The target is a bacterial DUF1697 domain-containing protein.

Target sequence: MKELREALEADGFAAVRTYIQSGNLVFDFPGPPETRIGELIEKNFGFSPWVLALSPEELRQAAAANPFRDDAGKTVHFFFLDREPETVNRDLAEELRAHSEQWALTGRVAYLRAPDGIGRSKLASKMDRVFPGTQITARNRNTVEKLLGMLPEETGPGGEPS

Starting minibinder sequence: MKKYIALIDYLGSTNVKELNKKEEKKVMKKVKFLRKNGMKIEIKKEDGLIKIFEYDEKGHILDLMHVFKIID

Computed backbone of the complex, before any changes:
């Protein structure tokens, strides 16, 4: 994904940082970045991704609203929606939910506590049906915490803040 | 300039899709490309569905990137 970072920097993105390859980016840009990132990925790699951009405040609010903070970070997933869902199919969620699983929705972020992992989780695999009409991407809590640590207001990535 | 975090879903975060074989080949080509670029991706077939998982650098599930079934 080195090529993507170079393309972004050539197109006015600044201070570009990546985590878990190019699946997670932190950067400065003058306007809304989603369309431009999607265009650059399509141009350079030949396929159209979905891109969801968050402000630092939005990411901090998502982390603060997580009701499952006492669980191991690998067992908690944040499902970021492109919008607040107009419909929440709670009956379906309960049908799909394993006994050990718990979930919550706050704004446009759903949280799934899956102590047995999401690998065989019916709820995780059909989350798009619980929140119809939305696009969804997920990250485990450890990754969200890493991304928060890359934000500059406390310490910058890899160094002291200025 | 404003600071952003972008979350990118290279396989398309959409509802569970029914794919024909041509569309499946396109998904698998993307998976091959993403693996070549260092992403840890596993494909599992369960319950008549194909599930594509991404893993973090510690080997824990990061995301269920895509779920689909094949139709002809």
């Amino acid at each position: 994904m080195k090529e993507l970072r170079e393309a972004l920097e050539a197109d006015g993105f600044a201070a570009v940082r990546t985590y878990i390859q190019s699946g997670n980016l932190v950067f400065d840009f003058p306007g809304p970045p989603e369309t431009r990132i999607g265009e650059l990925i399509e141009k350079n790699f030949g396929f159209s991704p979905w891109v969801l951009a968050l402000s630092p405040e939005e990411l901090r609010q998502a982390a603060a609203a997580n009701p499952f903070r006492d669980d191991a970070g690998k067992t908690v997933h944040f499902f970021f929606l492109d919008r607040e869902p107009e419909t929440v199919n709670r009956d379906l969620a309960e049908e799909l939910r394993a006994h050990s699983e718990q979930w919550a929705l706050t704004g446009r972020v759903a949280y799934l506590r899956a102590p047995d992992g999401i690998g065989r989780s019916k709820l995780a695999s059909k989350m798009d049906r619980v929140f119809p009409g939305t696009q969804i991407t997920a990250r485990n809590r450890n990754t969200v915490e890493k991304l928060l640590g890359m934000l500059p207001e406390e310490t910058g990535p890899g160094g002291e803040p200025s | 300039m404003k600071k952003y975090i972008a979350l990118i879903d290279y396989l398309g975060s959409t509802n569970v899709k029914e794919l024909n074989k041509k569309e499946e080949k396109k998904v698998m080509k993307k998976v091959k490309f993403l693996r070549k670029n260092g992403m840890k991706i596993e494909i599992k077939k369960e319950d008549g569905l194909i599930k594509i998982f991404e893993y973090d650098e510690k080997g824990h599930i990061l995301d269920l990137m895509h779920v689909f079934k094949i139709i002809d």

All structures and binding effects described here, however plausible, are computed rather than measured.

## Variant 1

L7M, S13Y and G38N are combined. Binder Leu7, in the first strand, lies against target Phe80, Thr137 and Arg139; in the loops, Ser13 contacts target Trp50 and Ile136, and Gly38 grazes target Gln21. Predicted affinity decreases, so the starting sequence remains the working design. Met7 keeps leucine's partners, Asn38 stays peripheral, and Tyr13 gains target Phe79, Thr137 and Ala138 but loses Trp50 and a hydrogen bond to Ile136. That shift may be costly, although no substitution is isolated.

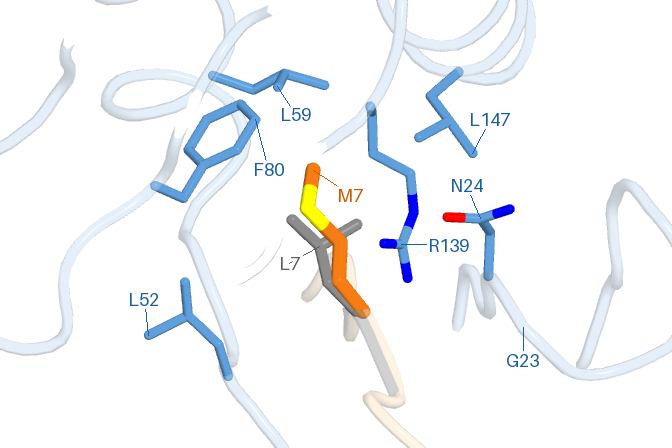
L7M is shown with target Leu52, Phe80 and Arg139, with the old side chain gray, the new one orange and target residues blue. Here and below, any dashes link polar atoms that lie close in one sampled model; some don't hold up in repeat predictions, and the text doesn't count them.

## Variant 2

E46R and L62R alter two binder strands. Glu46 skims target Gly119 and Arg120, while Leu62 contacts target Ile20 and Thr143 and pairs with the Asn140 backbone. The pair is predicted to be tolerated but is not adopted. Arg46 meets the like-charged target Arg120, and Arg62 loses target Thr143. A new salt bridge from binder Asp9 to target Arg139 may compensate.

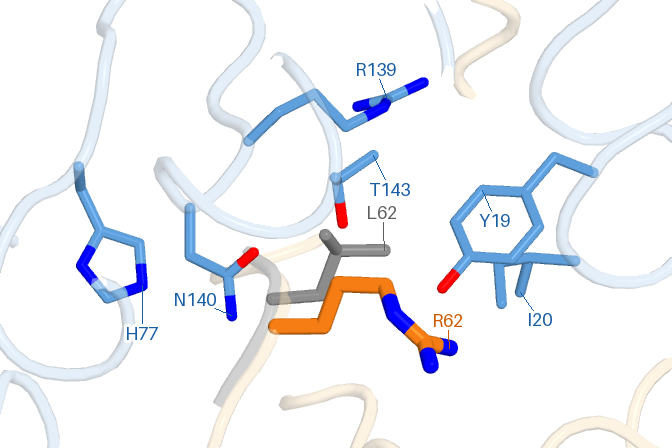
L62R is shown with target Ile20, Asn140 and Thr143.

## Variant 3

K30I replaces a lysine in the binder's helix that rests on target Phe47. It is predicted to boost binding and enters the working design. Ile30 touches the same ring, and binder Asp9 gains a hydrogen bond to target Thr137 and a salt bridge to Arg139. A hydrophobic side chain probably suits the phenylalanine surface better than one whose charged tip needs water.

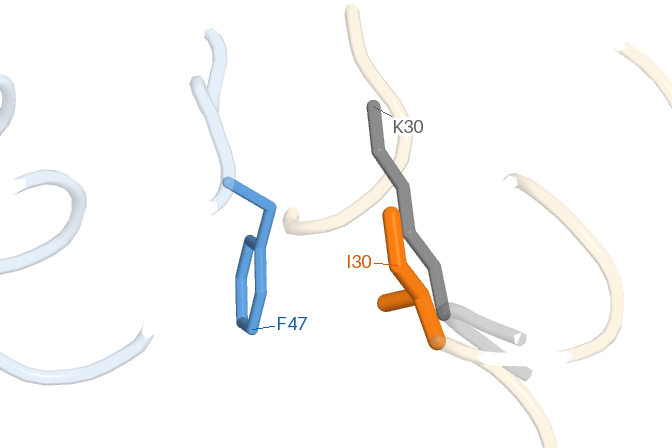
K30I is shown beside target Phe47.

## Variant 4

D47E and V67A change marginal binder positions: Asp47, in a loop near target Lys122, and Val67, in the fifth strand near target Ser125. Predicted affinity decreases sharply, and both are discarded. Glu47 now lies against target Lys122, Ala67 remains marginal, and binder Ile8 and Asp9 lose some contacts. These differences hardly explain so large an effect, though alanine may support the strand less well than valine.

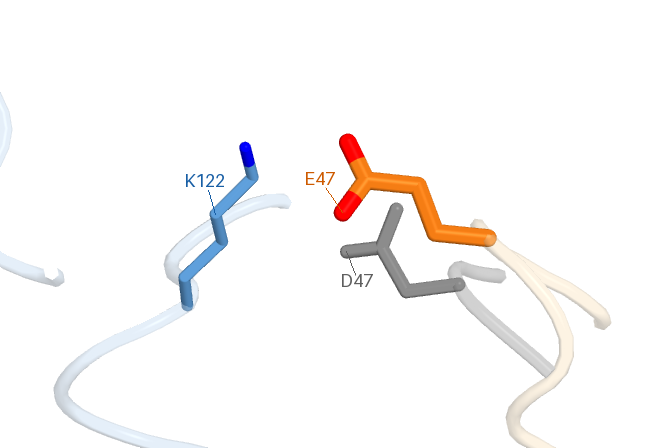
D47E is shown beside target Lys122.

## Variant 5

F33L is paired with K51R. Phe33, in the binder's helix, covers target Met1, Phe45 and Phe47, and Lys51, in the fourth strand, hydrogen-bonds to target Ser125. The variant is predicted to be damaging and is dropped. Arg51 keeps that bond and adds one to the target Gly119 backbone, whereas Leu33 only brushes target Phe47. Lost aromatic packing is the likelier cause, although the two effects are not separated.

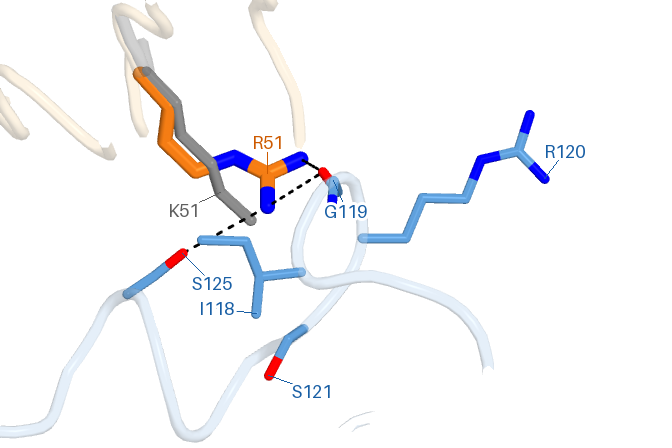
K51R is shown with target Gly119 and Ser125.

## Variant 6

L7I acts alone on the binder leucine that pairs with the target Leu52 backbone and contacts Phe80, Thr137 and Arg139. It is predicted to diminish binding, so leucine stays. Ile7 preserves the backbone pairing but no longer reaches target Thr137. Because the two residues are isomers, shape is the probable explanation: branching next to the backbone seems to fill this site less well.

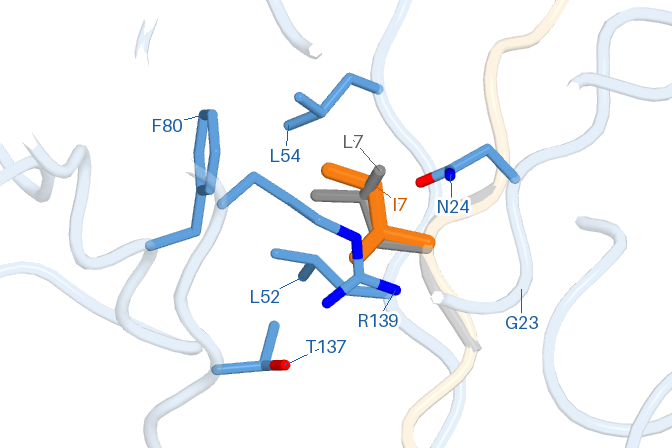
L7I is shown with target Phe80, Thr137 and Arg139.

## Variant 7

L62V shortens a fifth-strand binder residue that touches target Ile20 and pairs with the Asn140 backbone. Predicted affinity is essentially unchanged, and the working design keeps leucine. Val62 loses the side-chain contact but holds the backbone hydrogen bond, suggesting that this position contributes mostly through its main chain.

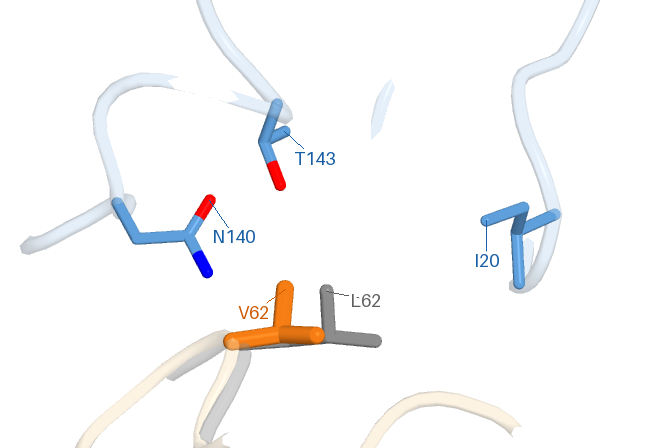
L62V is shown with target Ile20, Asn140 and Thr143.

## Variant 8

S13P and H60Y modify two binder loops. Ser13 currently contacts target Trp50 and hydrogen-bonds to Gln135, and His60 leans on target Lys74. The combination is predicted to be advantageous, and both substitutions are carried forward. Pro13 and Tyr60 keep the same neighbors, without the serine hydrogen bond, while binder Asp56 and Glu57 engage target Asn140 and Ile20, respectively. Proline may stiffen its loop against the tryptophan, and tyrosine may offer the lysine a broader surface; either could account for the gain.

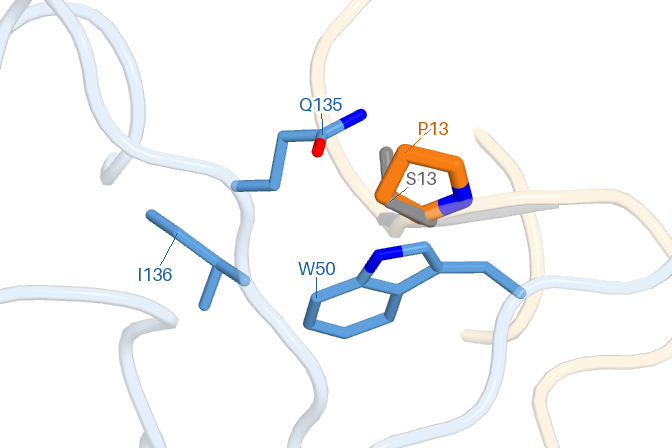
S13P is shown with target Trp50, Gln135 and Ile136.

## Variant 9

L7V, I8P and D63Q are introduced together. Binder Leu7 contacts target Phe80, Thr137 and Arg139; Ile8 pairs with the target Gly23 backbone and sits among Leu25, Ile37, Ile41 and Val51; Asp63 forms a salt bridge with target Arg139. Predicted affinity decreases, and none is kept. Val7 loses target Phe80, Pro8 loses its packing and the Gly23 pairing, and Gln63 trades the salt bridge for a hydrogen bond to target Ser22. Proline lacks the amide hydrogen needed for regular strand pairing, but all three changes may contribute.

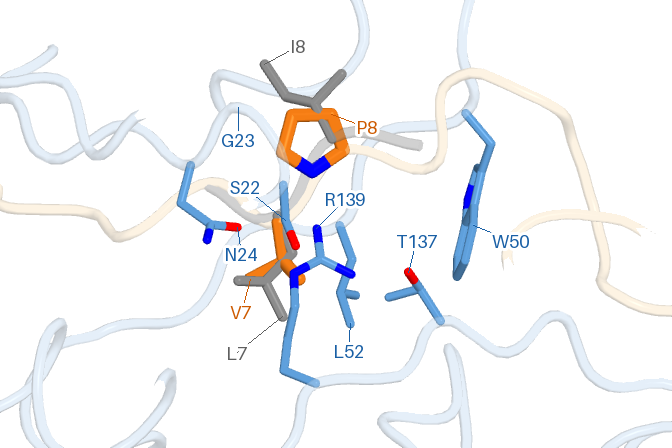
I8P and L7V are shown with target Gly23, Leu52 and Arg139.

## Variant 10

G12A and L64V affect a binder loop glycine at the edge of target Trp50 and a fifth-strand leucine resting on target Ser125. They are predicted to be severely damaging and are not retained. Ala12 makes only glancing contact with target Ser48 and Trp50, and Val64 withdraws from target Ser125. Binder Asp9 also loses its salt bridge. The loop may need backbone angles that favor glycine, although the shorter Val64 could matter too.

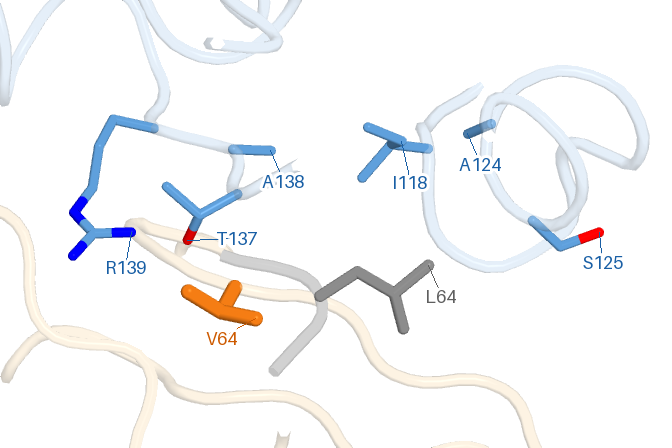
L64V is shown with target Ala124, Ser125 and Ala138.

## Variant 11

I5L and I8M replace two isoleucines in the binder's first strand. Ile5 contacts target Pro56, Leu59, Leu147 and Leu151, and Ile8 occupies the hydrophobic patch around target Leu25. The pair is predicted to diminish binding, leaving the working design unchanged. Leu5 gains target Leu54 but loses Pro56 and Leu151, while Met8 loses target Ile37. Backbone pairing survives, so poorer side-chain fit or the removal of two strand-favoring, β-branched residues may be responsible.

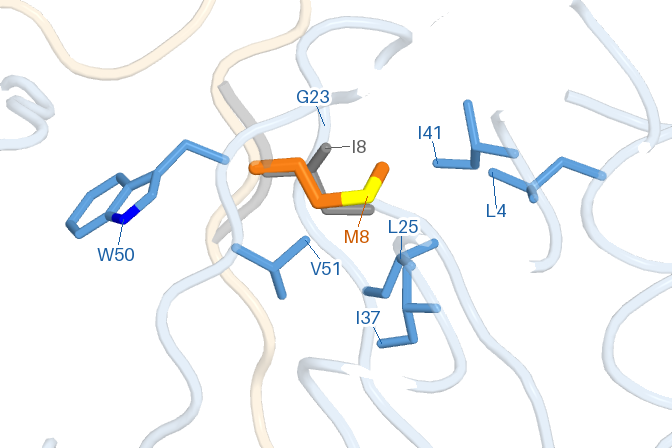
I8M is shown with target Leu25, Ile37, Ile41 and Val51.

## Variant 12

L7W, Y10W and F53Y enlarge three binder residues. Leu7 adjoins target Phe80 and Thr137, the loop residue Tyr10 contacts target Met1, Gly23, Ile41 and Phe47, and fourth-strand Phe53 covers target Ile118 and Gly119. Predicted affinity decreases greatly, and all three are rejected. Trp7 reaches target Asn24, Leu59 and Leu147 but leaves Thr137. Trp10 loses target Phe47, and Tyr53 exchanges target Ile118 for a hydrogen bond to the Gly119 backbone. The combined bulk may unseat the first strand, since binder Ile8 also loses its backbone bond to target Arg139.

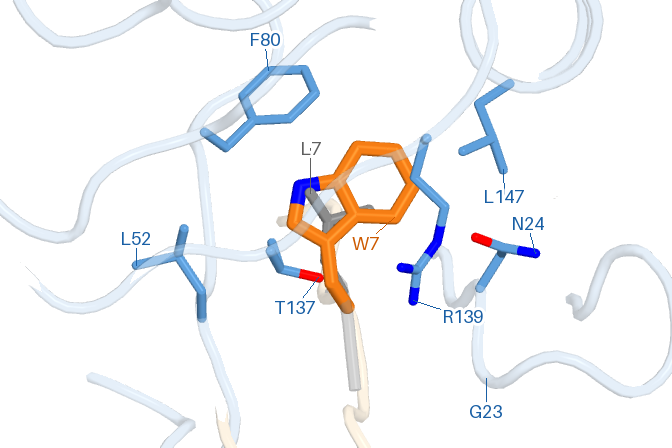
L7W is shown with target Asn24, Phe80, Arg139 and Leu147.

## Variant 13

I8L moves one methyl group in the binder side chain that contacts target Gly23, Leu25, Ile37, Ile41 and Val51. It is predicted to be damaging and is set aside. Leu8 retains every partner and both backbone hydrogen bonds, so its own contacts do not explain the result. Losing β-branching may loosen the strand; elsewhere, binder Tyr10 separates from target Ile41.

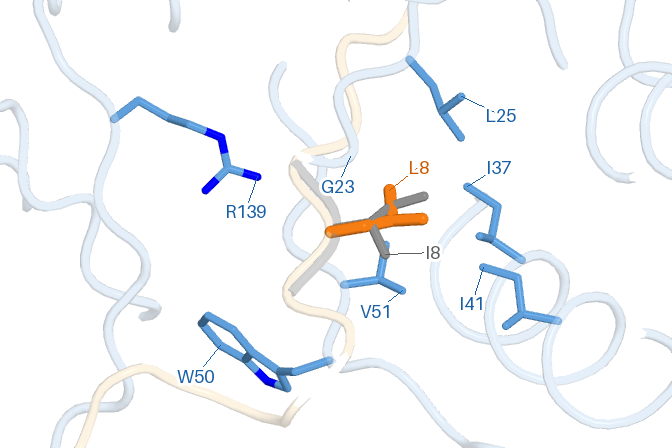
I8L is shown with target Gly23, Leu25, Ile41 and Val51.

## Variant 14

I8V, D9S and L62A each shrink a binder strand residue. Ile8 fills the patch around target Leu25, Asp9 hydrogen-bonds to target Thr137 and forms a salt bridge with Arg139, and Leu62 currently touches target Thr143. Predicted affinity increases, and all three join the working design.

Val8 packs against only target Gly23 and Leu25. Ser9 gives up the salt bridge but keeps its bond to target Thr137 and contacts Trp50, while Ala62 retains just its backbone bond to target Asn140. Smaller side chains may let the paired backbones settle more comfortably, with valine preserving β-branching, but the gain cannot be assigned to one substitution.

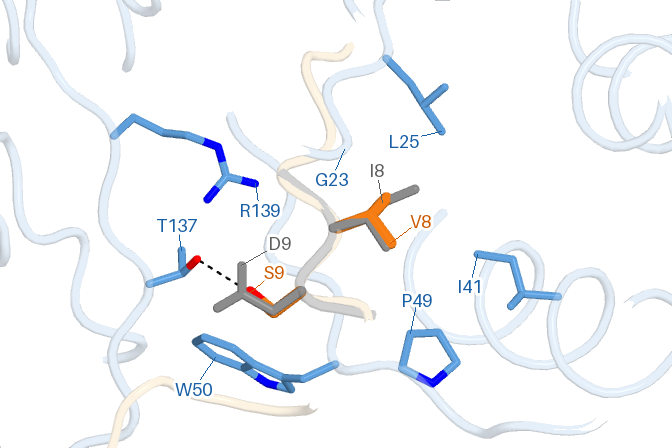
I8V and D9S are shown with target Leu25, Trp50, Thr137 and Arg139.

## Variant 15

I5M, G12N and F53Y are combined. Binder Ile5 sits among target Pro56, Leu59, Leu147 and Leu151, Gly12 borders target Trp50, and Phe53 lies over target Ile118 and Gly119. The variant is predicted to diminish binding markedly and is discarded. Met5 swaps target Pro56 for Val26, Asn12 finds no stable partner, and Tyr53 again loses target Ile118. Both variants replacing Gly12 fare very poorly, as do both carrying F53Y, which casts suspicion on each change without isolating either.

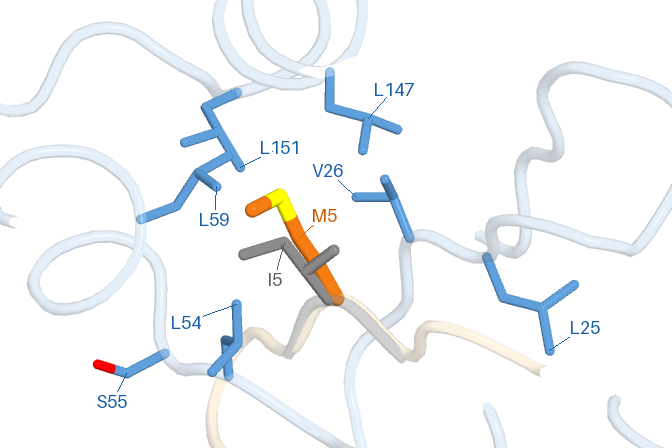
I5M is shown with target Val26, Leu59, Leu147 and Leu151.

## Variant 16

K2E, A62K and L64F fall in the binder's first and fifth strands. Lys2 and Ala62 pair with the backbones of target Phe29 and Asn140, respectively, and Leu64 lightly touches target Ile118, Ala124 and Ser125. Predicted affinity decreases, so the working design stands. Both backbone pairings persist, and Phe64 packs more fully against the same three neighbors. However, binder Phe53 loses target Ile118 and binder Glu46 loses packing with target Arg120. The new ring may displace existing contacts, though the charge changes could also contribute.

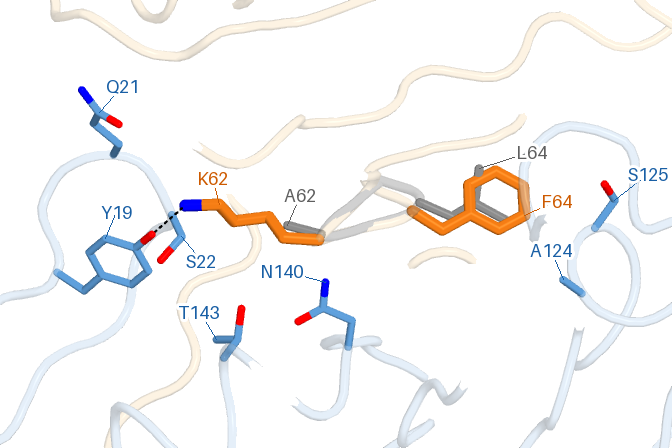
A62K and L64F are shown with target Ala124, Ser125 and Asn140.

## Variant 17

V16E places a charge on a binder loop residue whose backbone hydrogen-bonds to target Asp128. It is predicted to be tolerated, with no clear benefit, and is not adopted. Glu16 keeps that bond and adds salt bridges to target Lys126 and Arg129. The cost of desolvating and ordering these flexible side chains may cancel their attraction.

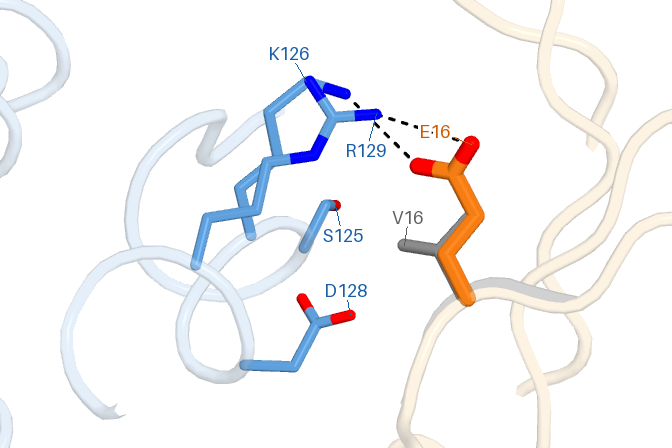
V16E is shown with target Lys126, Asp128 and Arg129.

## Variant 18

L7F introduces a ring where binder Leu7 meets target Phe80, Thr137 and Arg139. Predicted affinity stays about the same, and leucine is retained. Phe7 keeps these partners and adds target Leu54 and Leu147, but binder Ala6 loses target Leu25 and Val8 loses its backbone bond to target Arg139. The extra packing appears to be offset along the strand.

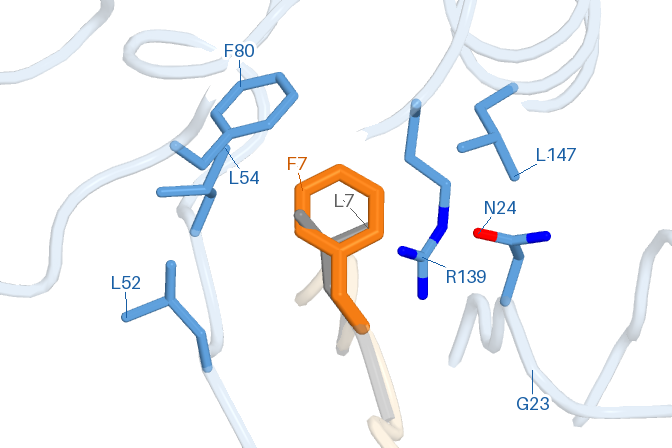
L7F is shown with target Leu54, Phe80, Arg139 and Leu147.

## Final design

The best design is variant 14, which carries I8V, D9S, S13P, K30I, H60Y and L62A. Its predicted binding is far better than that of the starting design, and its interface is modelled with confidence.

Final sequence: MKKYIALVSYLGPTNVKELNKKEEKKVMKIVKFLRKNGMKIEIKKEDGLIKIFEYDEKGYIADLMHVFKIID

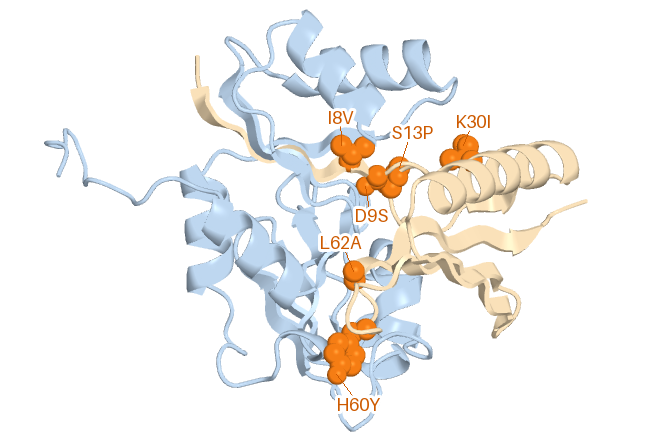
The final complex is shown with the target pale blue, the binder pale orange and side chains that differ from the start as orange spheres.

## What the predictions favor

The modelled interface rests on binder residues 2 to 9, whose backbone pairs with target segments Gly23 to Phe29 and Trp50 to Leu54. The predictions favor isoleucine at binder position 5, leucine or phenylalanine at 7, and a β-branched residue at 8, with valine doing best alongside Ser9 and Ala62. Position 62 holds target Asn140 through its backbone and appears to need little side chain.

Elsewhere, they favor hydrophobic cover of target Phe47 by binder Ile30. Binder Pro13 and Tyr60 are favored as a pair. Tyr10, Gly12, Phe33, Phe53, Asp63 and Leu64 of the binder are best kept, as are Asp47 and Val67, although that evidence comes only from combined substitutions.

The predictions argue against isoleucine at position 7 and leucine at 8 and, less directly, against tryptophan at 7 and proline or methionine at 8. Extra salt bridges from position 16 bring no predicted gain, and larger side chains are best avoided where they disturb neighboring contacts.